The starting design is a nanobody that sits against a Companilactobacillus protein of the glyoxalase/bleomycin resistance protein/dioxygenase superfamily, mainly through CDR2.

Target sequence: MIYVDDVDMSVEFWTEEFGANVVARQTLNGGYQNVIVGISSEVELSIFPRDYIRIYSPEVAENVPSLMFFSNDFDKLHDELISAGEITEVNGVLTFNFQDPEGNYFVVAKAE

Starting nanobody: EVQLVESGGGLVQAGGSLRLSCVASGIDVRITSMAWYRQPPGNERDWVATIFGKYASYADSVKGRFTVSRDNAKNTLYLQMNSLEPEDTATYYCWDASRRIWGQGTLVTVSS

Predicted complex (target, then binder):
């Protein structure tokens, strides 16, 4: 899960820049909504409004995600992501990092 | 070595306009998620606006009145505040989301 100030902008980032697809939109208490985006057929990312988390689950509101995505589109993502870092090698696997609109860092690893 | 220096705050009458600046050093505002927050007297810091690449988003309370922008040549973030209301009175902070660094803040006081 990731917590964001603007759910709609985050959804636009993940769908437009990362190629994710909206899987579901869910109603939360207090009139809030979360959105689930599909990164791959087996991997989903759930995007929550930070205001909701501050009210209903304040103990986790400041948690930072730590995720690595294996991608068959490695070179394309590296060329297109706004904040794509330098390609490095970790344990024989090519990787780079990028940021989402919240400034969270994620890693893309090159799939076999 | 990263510094964010806000300026442009002051006293303004309701209905007026003000432009805040945040001069950044040690980072590249073109590829960094940057935000404005504000802290009304005696209250928590509230999100105002975010700019990241081509994306910009706003809190509902300021949408249509405030505009976030940047000048890449000056490595400077701006917040244009129009149609100011007494409830906009706060200390305004610039935020580097990637490094989780605040500026010093600039006080805006909106009189009725």
């Amino acid at each position: 899960m990731i917590y964001v100030d603007d759910v709609d902008m985050s959804v636009e980032f993940w769908t437009e820049e990362f190629g994710a697809n909206v899987v579901a939109r869910q109603t939360l208490n207090g009139g809030y909504q979360n959105v689930i985006v599909g990164i791959s057929s087996e991997v989903e990312l759930s995007i929550f409004p930070r205001d909701y988390i501050r009210i209903y689950s304040p103990e986790v509101a400041e948690n930072v995600p730590s995720l690595m995505f294996f991608s068959n589109d490695f070179d394309k993502l590296h060329d297109e992501l706004i904040s794509a870092g330098e390609i490095t090698e970790v344990n024989g696997v090519l990787t780079f990092n990028f940021q989402d609109p919240e400034g969270n860092y994620f890693v893309v690893a090159k799939a076999e | 070595e990263v510094q964010l220096v806000e300026s442009g705050g002051g006293l303004v009458q309701a209905g007026g306009s003000l432009r805040l600046s945040c001069v950044a050093s040690g980072i590249d505002v073109r590829i960094t998620s940057m935000a404005w927050y504000r802290q009304p007297p005696g209250n928590e810091r509230d999100w105002v606006a975010t700019i990241f690449g081509k994306y910009a988003s706003y809190a509902d309370s300021v949408k249509g009145r405030f505009t976030v922008s940047r000048d890449n040549a000056k490595n400077t973030l701006y917040l244009q505040m129009n149609s100011l209301e007494p409830e906009d009175t706060a200390t305004y902070y610039c935020w580097d989301a990637s490094r989780r660094i605040w500026g010093q803040g600039t006080l805006v006081t909106v009189s009725s």

All structures and outcomes here are computed predictions, and none has been checked by experiment. Residues are numbered sequentially along each chain, not by an antibody scheme.

In CDR2, Phe52 lies among target Phe13, Ile82, Ser83, Gln99, Asp100 and Pro101. The binder's Tyr55 rests on a target helix and hydrogen-bonds to its Glu17, which also forms a salt bridge with binder Lys54. Around this core, binder Thr50 and Ser57 meet target Met9, framework Tyr37 and Trp47 reach the target's acidic Asp5–Asp6 loop, Ser33 holds target Pro101, and Ser98 contacts target Gln99 and Tyr105. Each design is made from the best so far, called the template.

## Design 1: positions 33 and 56

The first design has valine in place of Ser33 and leucine in place of Ala56. The serine hydrogen-bonds to the backbone of target Pro101, while the alanine only grazes target Met9. The prediction is about level, and the template stays. Val33 gives up the hydrogen bond but packs against target Pro101 and Gly103, and Leu56 adds little. Lys54 gains a salt bridge to target Glu16 as Tyr37 loses its bond to target Asp5, so gains and losses may cancel.

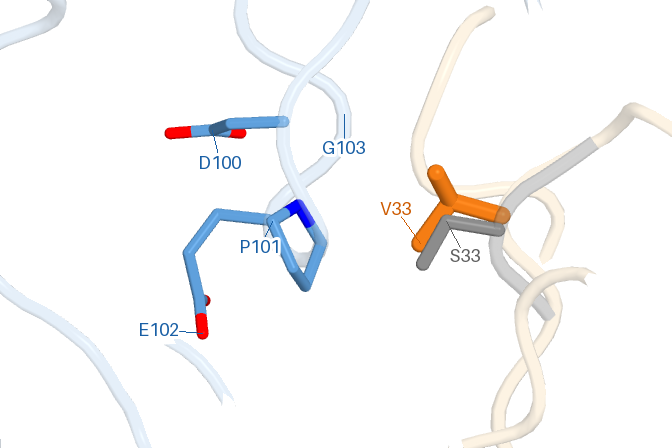
Valine in place of Ser33 near target Pro101 and Gly103, with the old side chain gray, the new one orange and target residues blue. These views use one predicted model apiece and draw its polar contacts as dashes; the discussion ignores those that don't recur across predictions.

## Design 2: positions 52, 55 and 56

Here valine stands in place of Phe52, aspartate in place of Tyr55 and glutamate in place of Ala56. Both rings touch target Phe13, while the alanine is peripheral. The design comes out far behind, with no reliable docking predicted. Removing two rings and adding negative charge near an acidic helix could each be responsible.

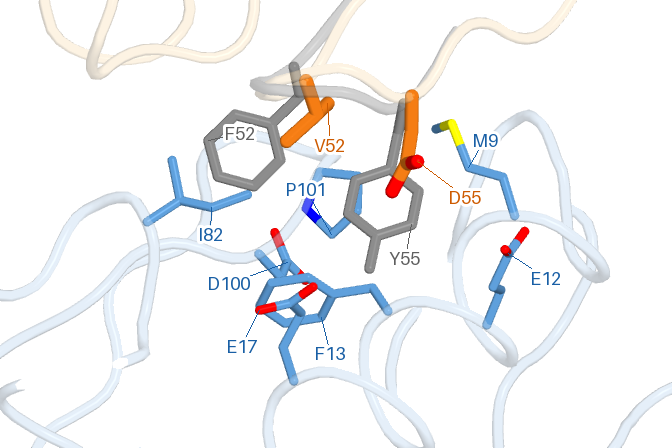
Valine in place of Phe52 and aspartate in place of Tyr55, overlaid on the template's pose near target Phe13 and Glu17.

## Design 3: positions 31, 52 and 100

Tryptophan in place of the closely packed Phe52 is combined with tyrosine in place of Ile31, which skims target Ile82, and tyrosine in place of Arg100, which skims target Val64 and Asn104. These mutations are expected to hurt greatly. No convincing complex forms, perhaps because the larger rings crowd the site.

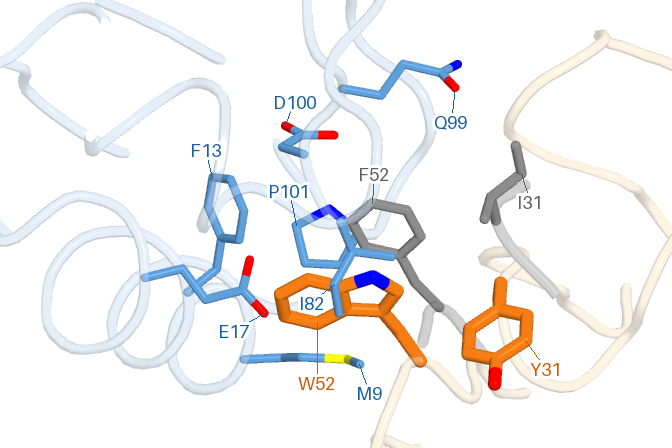
Tryptophan in place of Phe52 and tyrosine in place of Ile31, with target Phe13, Ile82 and Pro101.

## Design 4: position 97

The sole mutation is lysine in place of Ala97, which lies at the edge of contact with target Glu102 and Gly103. It comes out ahead in the prediction and enters the template. Lys97 forms salt bridges with target Asp5 and Glu102, and this charge pairing probably explains the gain. Ile31 and Ser98 also gain packing, although Tyr37 loses its bond to target Asp5 and Tyr55 its packing against target Ile82.

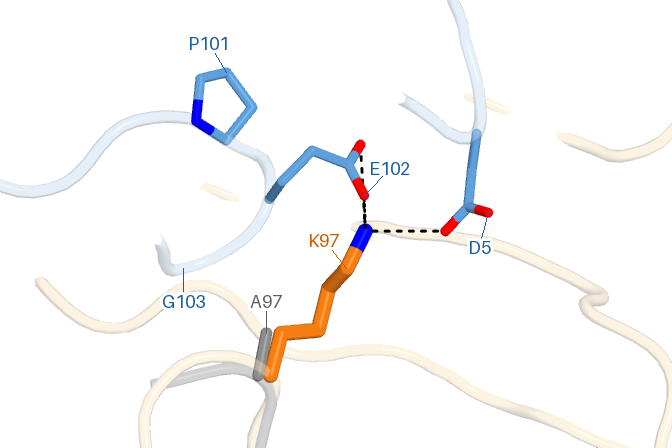
Lysine in place of Ala97, with target Asp5 and Glu102.

## Design 5: positions 55 and 97

Phenylalanine in place of Tyr55 removes the hydroxyl near target Glu17, and asparagine in place of Lys97 removes the charge paired with target Asp5 and Glu102. The result is far inferior by the score and has no dependable placement. Lost polar anchors are a likely cause, but their shares cannot be separated.

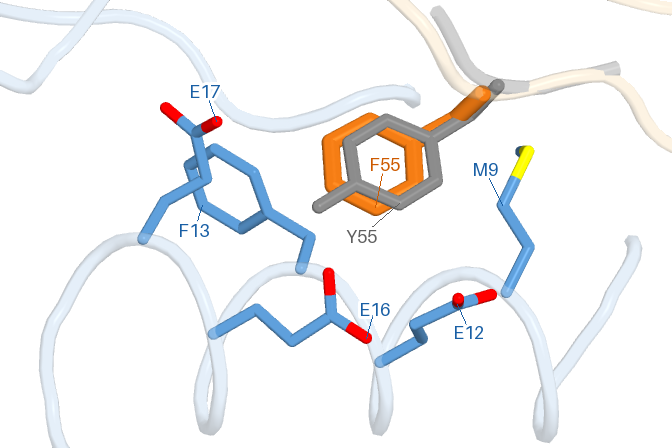
Phenylalanine in place of Tyr55, beside target Phe13 and Glu17.

## Design 6: positions 56 and 57

This design puts threonine in place of Ala56 and glycine in place of Ser57. The alanine brushes target Met9, whereas the serine packs against it and hydrogen-bonds to target Asp6. The pair is expected to help greatly, and both are carried forward. Neither new residue makes much contact. Instead, Trp47 settles against target Asp6, Phe52 against target Ile82 and Tyr55 against target Glu16, while Lys54 loses its bridge to target Glu17. Glycine's small size and flexibility may let its neighbours seat better.

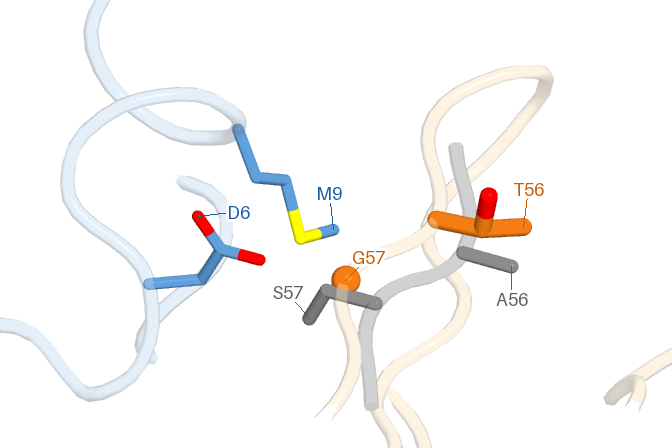
Glycine in place of Ser57 and threonine in place of Ala56, with target Asp6 and Met9.

## Design 7: positions 33, 52 and 57

The mutations are threonine in place of Ser33, tyrosine in place of Phe52 and alanine in place of Gly57. The first two positions contact target Pro101, and the glycine lies near target Asp6 and Met9. The design falls far behind, and its position on the target is uncertain. Each mutation adds bulk, so crowding is plausible, though none can be singled out.

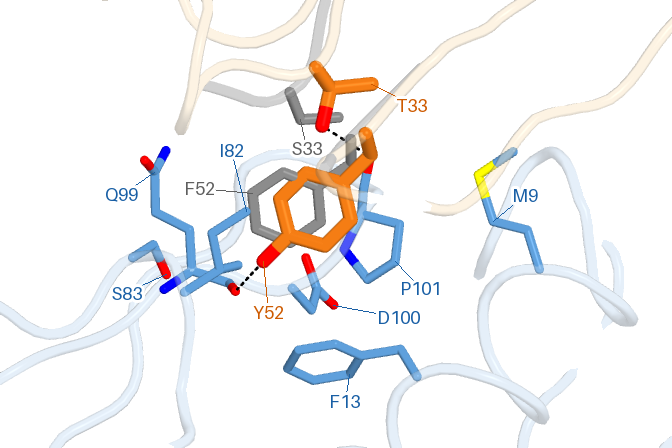
Tyrosine in place of Phe52 and threonine in place of Ser33, with target Ser83 and Pro101.

## Design 8: positions 52, 53 and 58

Tyrosine in place of Phe52 now accompanies histidine in place of Gly53 and phenylalanine in place of Tyr58. Phe52 fills the central site, Gly53 grazes target Ile82, and Tyr58 bonds to target Asp6 through its own backbone. Superior by the score, this design becomes the template. Tyr52 keeps most of the ring packing and hydrogen-bonds to target Ser83 and the backbone of target Gln99. His53 bonds to target Glu17 and rests on target Ile82, while Phe58 keeps the backbone bond. The new hydrogen bonds are the likeliest source of the gain.

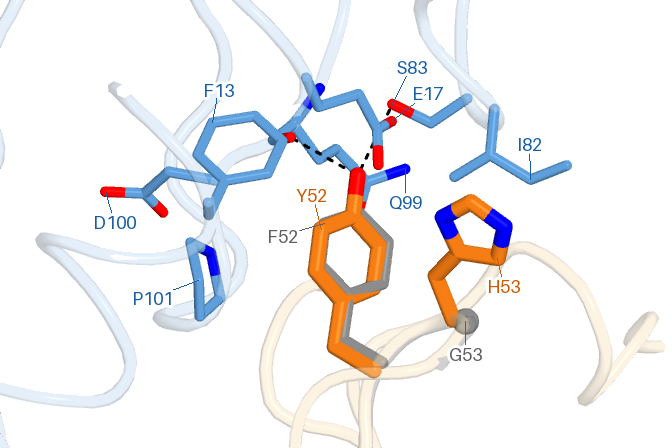
Tyrosine in place of Phe52 and histidine in place of Gly53, with target Glu17, Ile82, Ser83 and Gln99.

## Design 9: positions 33 and 52

Phenylalanine in place of Ser33 and threonine in place of Tyr52 alter two residues that touch target Pro101. The prediction puts this design far behind, without a credible binding mode. Threonine probably cannot fill the ring's space, and phenylalanine may not fit the serine's.

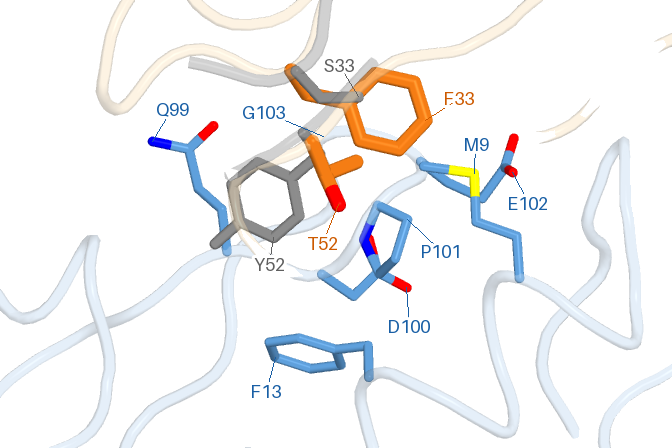
Threonine in place of Tyr52 and phenylalanine in place of Ser33, overlaid on the template's pose near target Phe13 and Pro101.

## Design 10: positions 52 and 53

With phenylalanine in place of Tyr52 and glycine in place of His53, the side chains bonded to target Ser83, Gln99 and Glu17 revert. This is expected to hurt. Phe52 still packs and Tyr55 regains target Ile82, but the reverted positions make no hydrogen bonds. Because Phe58 remains, the comparison supports Tyr52 and His53 as a pair.

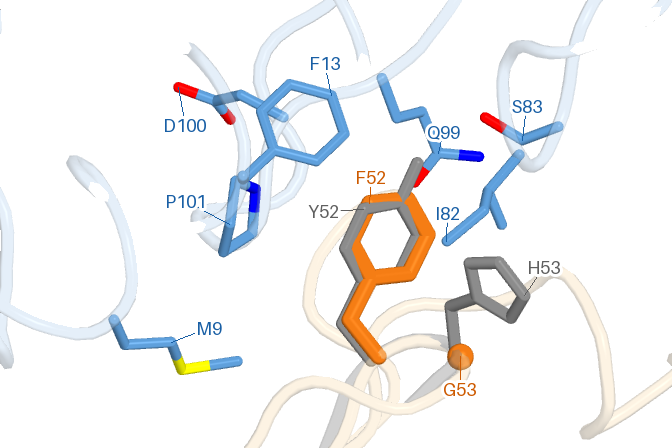
Phenylalanine in place of Tyr52 and glycine in place of His53, with target Ile82, Ser83 and Gln99.

## Design 11: positions 31 and 50

Valine goes in place of Ile31, which leans on target Ile82, and arginine in place of Thr50, which leans on target Met9. By the score the design is greatly inferior, and it cannot be docked with confidence. Arginine may be too long for this spot despite the nearby acids, though valine could contribute.

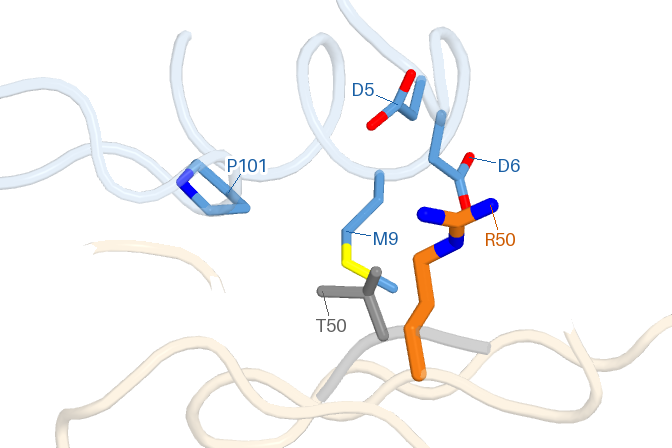
Arginine in place of Thr50, with target Asp5, Asp6 and Met9.

## Design 12: position 57

Serine returns in place of Gly57, which scarcely meets target Asp6 and Met9. The design comes out far behind. Ser57 packs against both, but His53 loses its bond to target Glu17, Tyr55 its packing on target Glu16, and Phe58 its backbone bond to target Asp6. Even a small side chain here appears to displace CDR2, which suggests that glycine drives the gain in design 6.

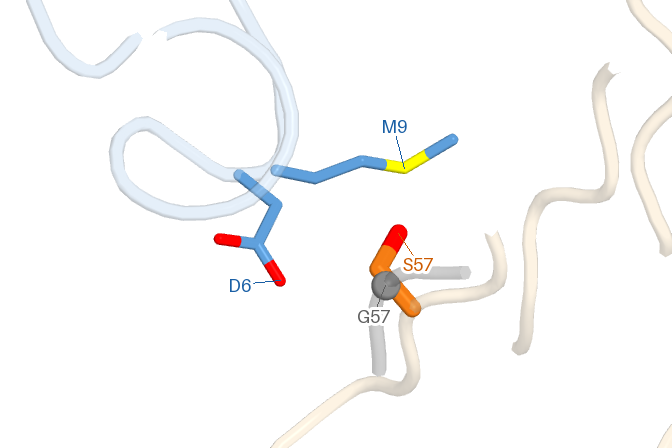
Serine in place of Gly57, beside target Asp6 and Met9.

## Design 13: positions 52, 57 and 98

This design carries aspartate in place of the central Tyr52, alanine in place of the lightly touching Gly57, and threonine in place of Ser98, which contacts target Gln99, Gly103 and Tyr105. The combination is expected to hurt severely, and no trustworthy complex emerges. Ring loss and added bulk at position 57 are both plausible causes.

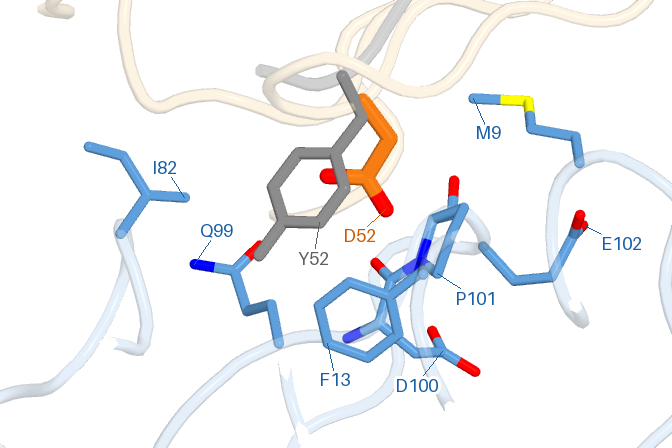
Aspartate in place of Tyr52, overlaid on the template's pose near target Phe13, Asp100 and Pro101.

## Design 14: position 55

Asparagine is put in place of Tyr55, which spans target Met9, Glu12, Phe13, Glu16 and Glu17. This mutation alone leaves the design far inferior by the score, with no settled pose. A short amide presumably cannot cover the helix as the ring does.

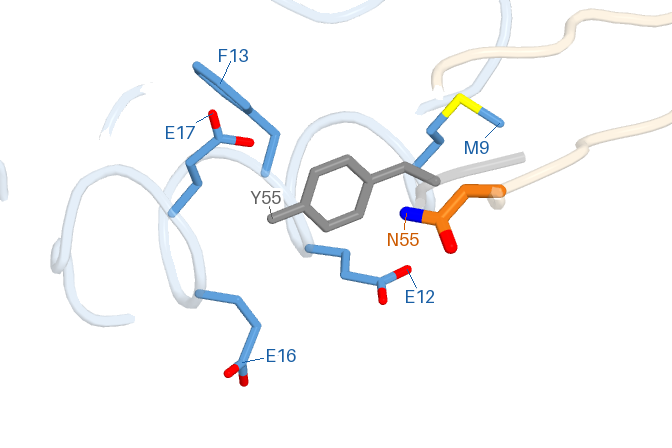
Asparagine in place of Tyr55, with target Met9, Phe13 and Glu17.

## Design 15: positions 58 and 98

Asparagine in place of Phe58, whose backbone bonds to target Asp6, joins histidine in place of Ser98, which bonds to target Gln99. The design comes out behind. Both bonds survive, but His98 packs against target Gln99 instead of Gly103 and Tyr105, a shift that may account for the loss.

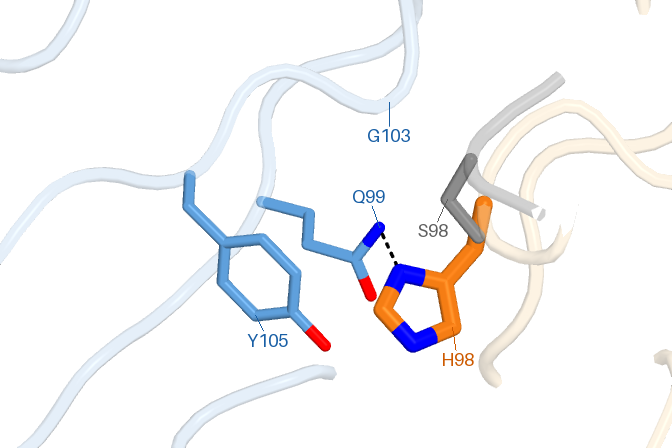
Histidine in place of Ser98, with target Gln99, Gly103 and Tyr105.

## Design 16: position 31

Tyrosine in place of Ile31 enlarges a side chain resting on target Ile82. The mutation is expected to hurt. Tyr31 keeps that contact, but His53 loses its bond to target Glu17, possibly because the ring nudges the histidine aside.

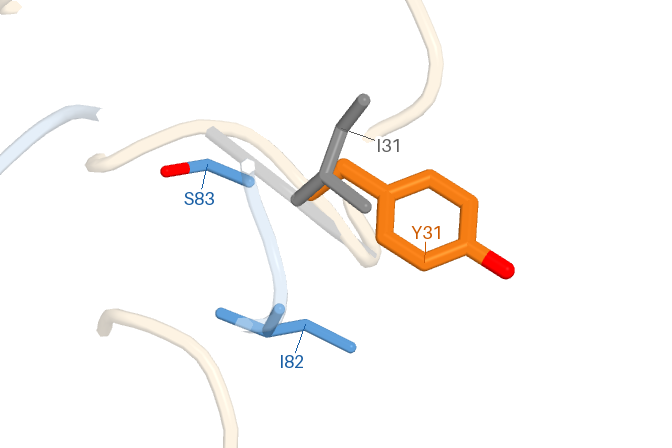
Tyrosine in place of Ile31, with target Ile82 and Ser83.

## Design 17: positions 98 and 100

Aspartate stands in place of Ser98, which touches target Gln99, Gly103 and Tyr105, and serine in place of Arg100, which has no lasting contact. The result is inferior by the score. Ser100 remains unengaged, and Asp98 holds target Gln99 but, like histidine, loses the other two partners. Serine may simply fit better, although added negative charge near an acidic surface could also matter.

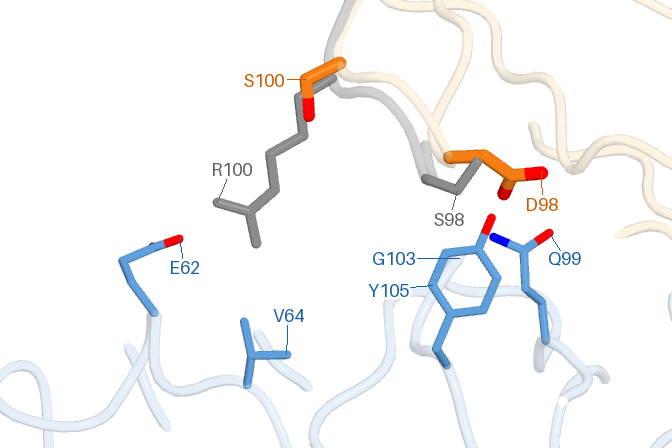
Aspartate in place of Ser98 and serine in place of Arg100, with target Val64, Gln99 and Tyr105.

## What the predictions favor

Design 8 is the best overall and comes out far ahead of the start, with a confidently predicted interface. Its changed residues are Tyr52, His53, Thr56, Gly57, Phe58 and Lys97.

Final nanobody: EVQLVESGGGLVQAGGSLRLSCVASGIDVRITSMAWYRQPPGNERDWVATIYHKYTGFADSVKGRFTVSRDNAKNTLYLQMNSLEPEDTATYYCWDKSRRIWGQGTLVTVSS

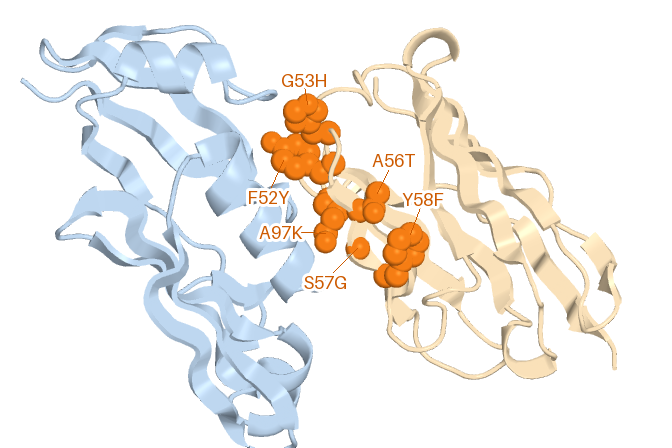
The final complex, with the target pale blue, the binder pale orange and side chains that differ from the start as orange spheres.

The predictions favor an interface built on two tyrosines: Tyr52 among target Phe13, Ile82 and Pro101, and Tyr55 along the target helix. They also favor well-placed partners for the target's acids, with Lys97 bridging target Asp5 and Glu102, His53 bonding to target Glu17, and Lys54 pairing with target Glu16. Position 57 does best as glycine, apparently because leaving room there improves contacts elsewhere. At the margins, isoleucine suits position 31, and small polar residues are retained at 33, 50 and 98, though those three are varied only in combinations and valine seems tolerated at 33.

The clearest things to avoid are a side chain at 57 and the loss of the ring at 55. Designs with a small residue or tryptophan at 52, large residues at the margins, or added acidic groups also fall behind in the prediction, although most carry several mutations and the blame is less certain.